# Pairing a strand and covering a helix on 3-dehydroquinate dehydratase

The site on bacterial 3-dehydroquinate dehydratase posed two chemical problems at once. An exposed strand edge offered backbone hydrogen bonds, which need precise alignment, while the helix beside it offered a hydrophobic face bordered by charges. An 82-residue minibinder had to fit both.

Target sequence: MKILILNGPNLNLIAQRDKSNYGGKDFNIILEELKKEFQDVIFSYFQSNSEGELIDKIHEASKIYDGLIINPGGYAHTSVAIKDALEICKIPKIEVHLSNLAQREDFRQNLLTASSCDGYISGLKDLGYYLAVIAVKRLNSERSYT

Starting binder: GDDVVVVDKRFRIRTFRRSPDFPEGGRYQLVVEADDDDDDDDDLRRRVRRVRERLRSGSLRLPPLLREIVREMLDLILRLLD

Predicted structure:
Amino acid sequence: MKILILNGPNLNLIAQRDKSNYGGKDFNIILEELKKEFQDVIFSYFQSNSEGELIDKIHEASKIYDGLIINPGGYAHTSVAIKDALEICKIPKIEVHLSNLAQREDFRQNLLTASSCDGYISGLKDLGYYLAVIAVKRLNSERSYT
Amino acid sequence: GDDVVVVDKRFRIRTFRRSPDFPEGGRYQLVVEADDDDDDDDDLRRRVRRVRERLRSGSLRLPPLLREIVREMLDLILRLLD
């Protein structure tokens, strides 16, 4: 099974954005931990600050990968273009957020891109990516039989 | 209509029925949310165990596929926090 992980703006600097008291991990460390946990998954990783590059990768994803995990950063709240690209993409899609940008009362107003995904995970830091892999794997298995 | 049973204010599982116009038609969206102020693994472990108990007892009801996904998620969290 092949899974693409897409990280949007500023997520190449996760260690600098996280709380210093708890320490942050560079995403390369998180990715290596994911590979150890899910040895039956082939991971590809792409990060960009560019909306257009993220869109192009989403367009390619349905042809190459069995699932998509996306953390669009701030674009999650603003990018109709990424939302539309995700809607066109027909593989399992899980959105992840590391931080407290999620607002409980106004999810639909503040989470544009998540509405085009099969799931949304927030507030669990790097655990969110682990949970996203579980969701993508199970959703992919179900689609293979239907 | 959203079917959400919040067992723990700091760790929540929600499901939302998708619009009929969504390309995959009528399926549910799974939402997993935690309070990012959590600074204690023991607190997260206790909350996750409580949610898992609610899932097992039926007081947290999910569509069957999502129930399977959430069970695997909760088991993974507990394993990693050990």

In the starting design, the binder's third strand paired through L30, V32 and A34 with target D118, Y120 and S122. Its second helix lay along the target helix running from L127 to E142, with salt bridges from binder E72 to target R138 and from binder R79 to target E37.

All structures and binding changes described here were computed, and none was measured at the bench. Each variant carried two substitutions in the binder and was compared with the parent, the best design up to that point.

## 1. V32S and L76I

With V32S and L76I, the design was predicted to bind far more weakly. Binder V32 had paired with the target strand and rested against I121, while L76, in the second helix, had touched target E37, Y130 and I134.

The variant could not be placed reliably, so its contacts were unknown. Serine gives up hydrophobic surface and favors strands less than valine, and isoleucine branches close to the backbone, which suits helices less than leucine does. Either could have been responsible.

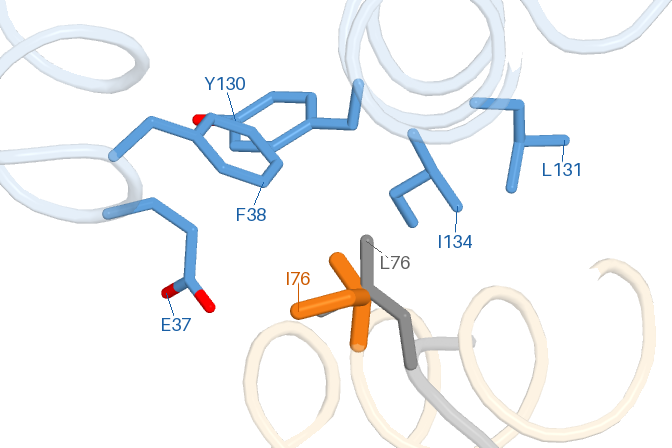
L76I near target E37, Y130 and I134, with the old side chain gray, the new one orange and target residues blue. Each close-up shows one of several predicted models, with close polar atoms joined by dashes; the text follows the consensus of the predictions, so the two can differ.

## 2. T15V and L76M

Combining T15V with L76M gave a better predicted binder. Methionine kept the leucine's contacts with target E37, Y130 and I134 and added F38 and L131, plausibly because its long, flexible chain reached further into this hydrophobic patch.

Position 15, in the second strand, had no consistent target contact as either residue, though valine might have steadied the binder's sheet. The two effects could not be separated. This variant became the parent.

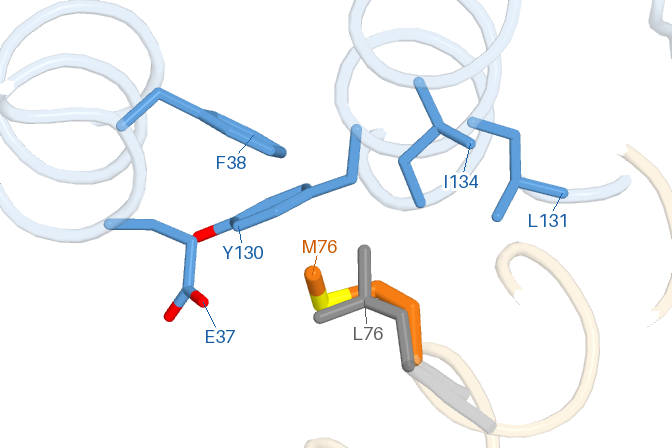
L76M with target E37, F38, Y130, L131 and I134.

## 3. L30N and M73F

Predicted affinity fell steeply with L30N and M73F, and no dependable binding arrangement emerged. Binder L30 had bonded to target D118 and Y120 through its backbone, and M73 had lain against target L131, I134 and A135. Asparagine may have weakened the pairing strand, or the rigid phenyl ring may have fitted poorly where methionine could bend.

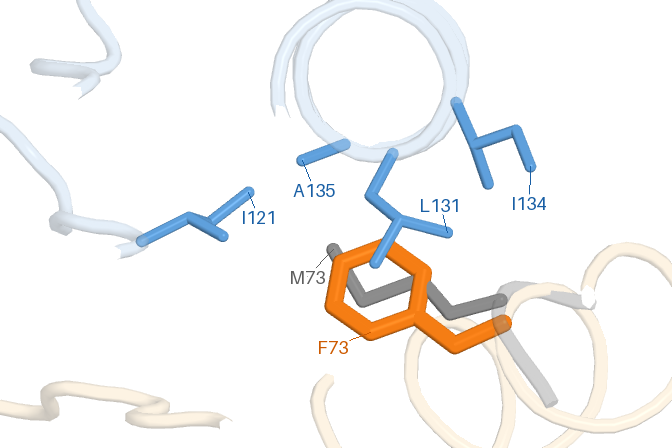
M73F beside target I121, L131, I134 and A135.

## 4. L30S and E72S

The L30S and E72S variant was a much poorer predicted binder. It sat differently on the target, and S30 no longer paired with target D118 and Y120. On the binder helix, E72 had leaned on target I134 and formed a salt bridge with R138, whereas the short, neutral serine only grazed I134. Strand and helix both lost contacts, so neither substitution could be singled out.

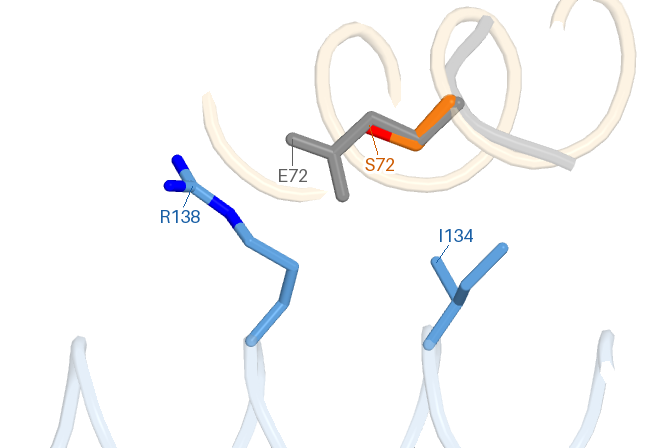
E72S next to target I134 and R138.

## 5. M73I and M76V

Introducing M73I and M76V made predicted binding much worse, leaving the binder's position uncertain. The two methionines had together covered target F38, Y130, L131, I134 and A135. Both replacements were hydrophobic but shorter and branched near the backbone, which suggested that reach and shape mattered here as well as hydrophobicity.

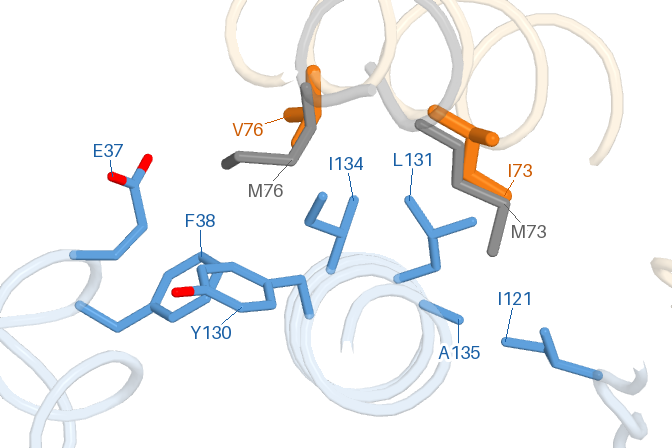
M76V and M73I among target F38, I121, Y130, L131, I134 and A135.

## 6. D36E and R79Q

Predicted affinity was essentially unchanged by D36E and R79Q. In a binder loop, D36 had touched target S99, N100 and G123 and hydrogen-bonded to the N100 backbone. The longer glutamate merely brushed N100 and G123. On the helix, Q79 replaced the salt bridge to target E37 with a hydrogen bond, so a neutral polar partner seemed adequate there. The parent was retained.

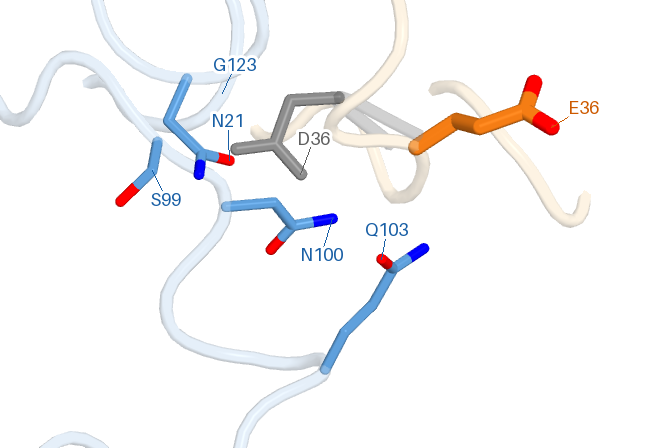
D36E near target S99, N100, Q103 and G123.

## 7. E72D and L80N

The design carrying E72D and L80N was predicted to bind about as well as the parent. Aspartate lost contact with target I134 but preserved the salt bridge to R138. Near the binder helix's end, N80 still touched target L127 but no longer Y130.

Elsewhere a few hydrophobic contacts disappeared, while binder E33 gained a hydrogen bond to target Y120 and binder I77 reached target L127. These may have balanced out. Neither substitution was kept.

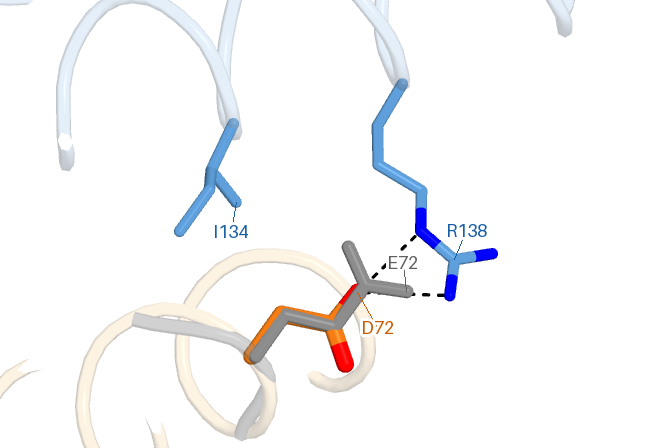
E72D alongside target I134 and R138.

## 8. Y28Q and I69T

Y28Q together with I69T was predicted to bind more weakly. Binder position 28, in the third strand, only skimmed target D118 before and after. On the helix, I69 had covered target A135, R138 and L139, but threonine touched only R138, to which it hydrogen-bonded. That bond may not have repaid the lost hydrophobic contact, although removing the tyrosine could also have affected the binder's fold.

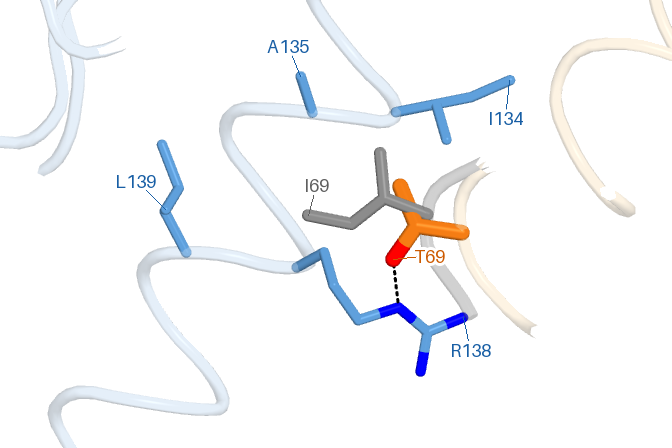
I69T with target I134, A135, R138 and L139.

## 9. I77D and R79Y

Predicted affinity decreased sharply with I77D and R79Y, and the complex could not be modelled with confidence. Binder I77 had rested on target L131, where an aspartate would face the cost of burying a charge. Tyrosine removed the salt bridge to target E37, but variant 6 had tolerated that loss, making the aspartate or the ring's bulk the likelier cause.

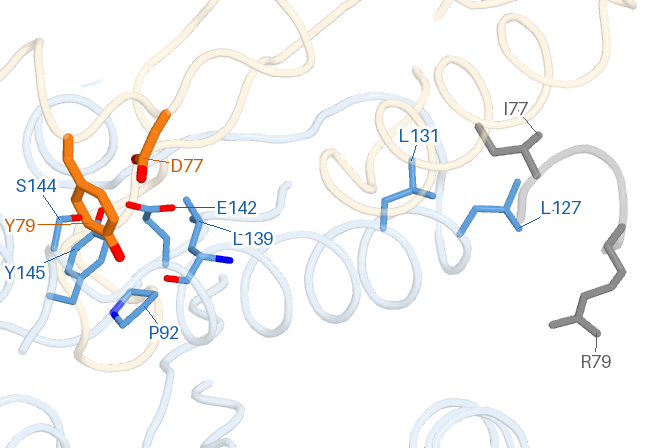
I77D and R79Y, with the variant laid onto the parent's pose and target residues including L127, L131 and L139 drawn.

## 10. E24N and R54Y

With E24N and R54Y, the design was predicted to bind more tightly. In a binder loop, E24 had made only glancing contact with target K90 and S144. Asparagine hydrogen-bonded to the backbone of target E87 and I88 and lay against K90, while its own backbone bonded to K93. An amide can donate hydrogen bonds to backbone carbonyls, which a carboxylate cannot, and this may have anchored the loop.

Binder G26 also gained a backbone hydrogen bond to target D118, and binder D39 a salt bridge to target K125. Position 54, in the first helix, had no lasting target contact either way, but an indirect contribution remained possible. This variant became the parent.

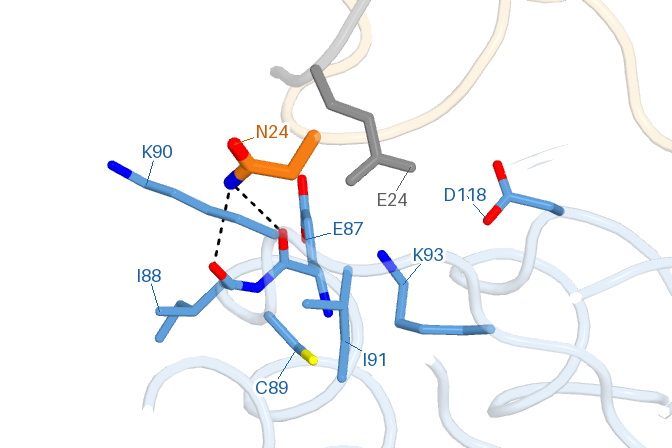
E24N beside target E87, I88, K90, K93 and D118.

## 11. D2R and Q29F

D2R and Q29F left predicted binding about level. Binder position 2 had no regular target contact with either charge. In the pairing strand, Q29 had hydrogen-bonded to the backbone of target A114 and C117, whereas phenylalanine lay across A114 and C117 through Y120. Binder V31 lost its contact with target Y120. The ring's packing apparently offset the losses, and the parent stayed.

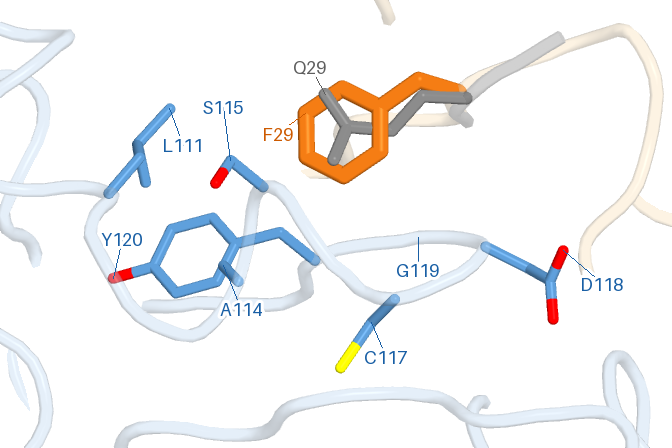
Q29F near target A114, C117, D118, G119 and Y120.

## 12. A34D and M76E

A far poorer predicted binder resulted from A34D and M76E. At the end of the binder strand, D34 still paired with target S122 and touched L124, losing G123 but gaining a backbone bond to N100. Glutamate at 76 kept only target I134 from the methionine's hydrophobic contacts and put a negative charge near target E37. Repulsion and lost packing were plausible causes, though D34 may have contributed. The binder's N24 also lost its hold on target E87, I88 and K90.

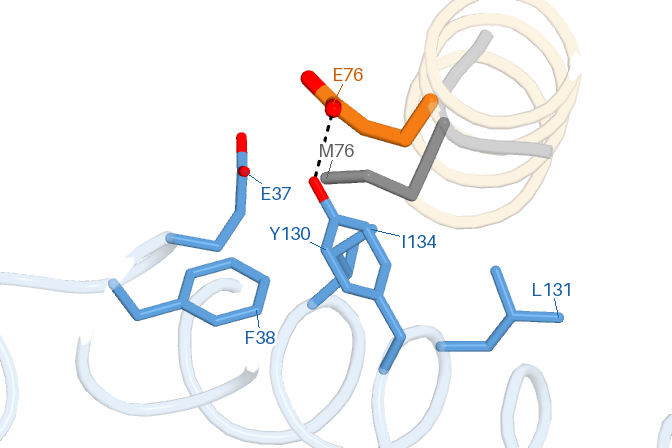
M76E among target E37, F38, Y130, L131 and I134.

## 13. Q29F and S59R

Pairing Q29F with S59R produced no appreciable change in predicted affinity. Phenylalanine again traded hydrogen bonds for packing, this time also reaching target L111, while binder loop position 59 made no stable target contact as either residue. Together with variant 11, this suggested that position 29 accepted either chemistry. Neither substitution was carried forward.

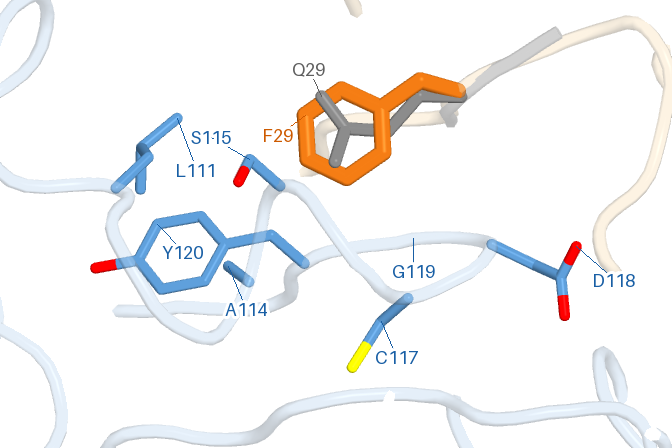
Q29F with target L111, A114, C117, D118 and Y120.

## 14. F11Y and E33G

The F11Y and E33G variant was predicted to bind much worse. In the binder's second strand, tyrosine kept the phenylalanine's contact with target L124 and added G123. Glycine removed position 33's contact with target Y120, and its flexibility may have loosened the pairing strand, although the tyrosine's hydroxyl could not be cleared of blame. The binder shifted, and its R18, F22 and P23 lost contacts with target C117, S116 and E87, respectively.

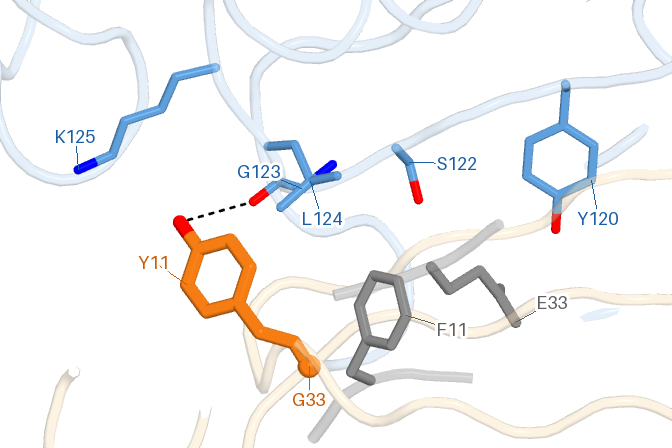
F11Y and E33G near target Y120, S122, G123 and L124.

## 15. N24W and L30Y

Predicted affinity dropped heavily with N24W and L30Y. Tryptophan lost the asparagine's hydrogen bonds and only grazed target K90 and D118, and binder G26 lost its bond to D118. Y30 maintained strand pairing and reached target L139, while binder I69 lost contact with that residue. The bulky indole may have dislodged the loop, or the tyrosine may have crowded the binder helix.

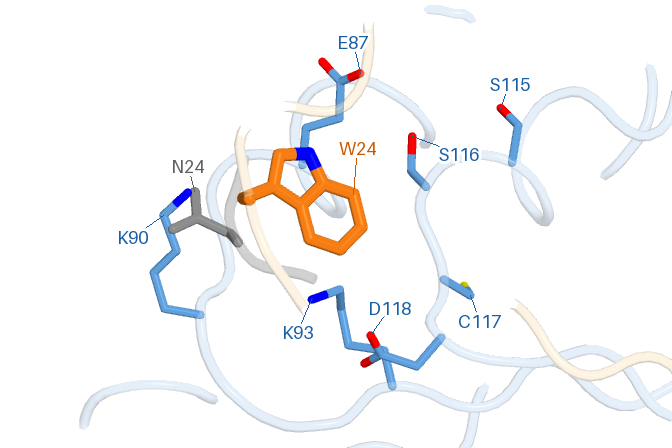
N24W beside target E87, K90, K93 and D118.

## 16. D37S and R71E

After D37S and R71E, the design was predicted to bind much as before. Serine gave up the binder loop's hydrogen bond to target Q103, and binder D39 lost its salt bridge to target K125. On the helix, R71E removed a positive charge near target R138 without forming a steady new contact. The effects may have been small or may have cancelled, and the parent was kept.

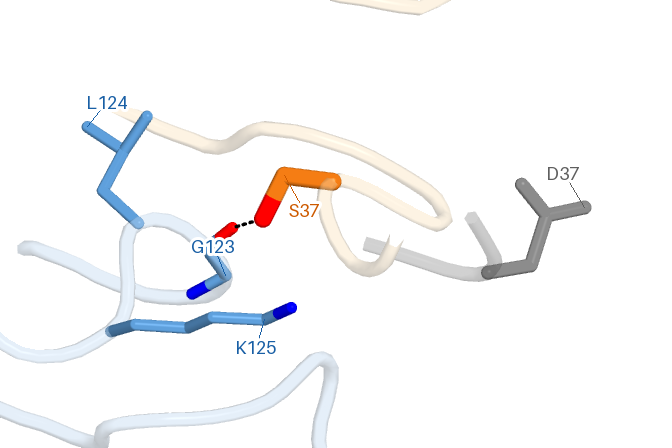
D37S near target G123, L124 and K125, with the old binder laid onto the new pose.

## What the predictions favor

The best design was variant 10, which carried T15V, E24N, R54Y and L76M. It was a better predicted binder than the starting design, with a confidently modelled interface.

Final binder: GDDVVVVDKRFRIRVFRRSPDFPNGGRYQLVVEADDDDDDDDDLRRRVRRVREYLRSGSLRLPPLLREIVREMLDMILRLLD

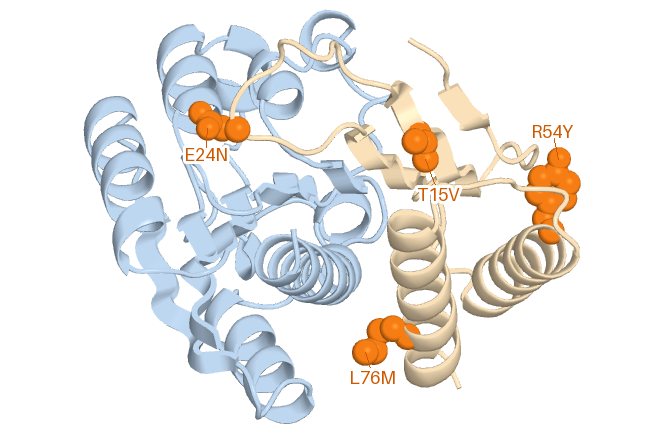
The final complex, with the target pale blue, the binder pale orange and side chains that differ from the start as orange spheres.

Because substitutions came in pairs, preferences at single positions remained inferences. The predictions favored an intact binder strand at positions 30 to 34, paired with target D118, Y120 and S122, keeping leucine at 30, valine at 32 and alanine at 34. Against the target helix they favored hydrophobic side chains: isoleucine at binder positions 69 and 77, and flexible methionine at 73 and 76.

Around that core, they favored asparagine at binder position 24 for the backbone of target E87 and I88, and an acid at 72 facing target R138. Binder position 29 accepted glutamine or phenylalanine, and 79 arginine or glutamine. The changes to avoid, each seen in a much poorer predicted binder, were serine, asparagine or glycine within the pairing strand, acids at 34, 76 or 77, β-branched residues at 73 or 76, and bulky rings at 24, 30 or 73.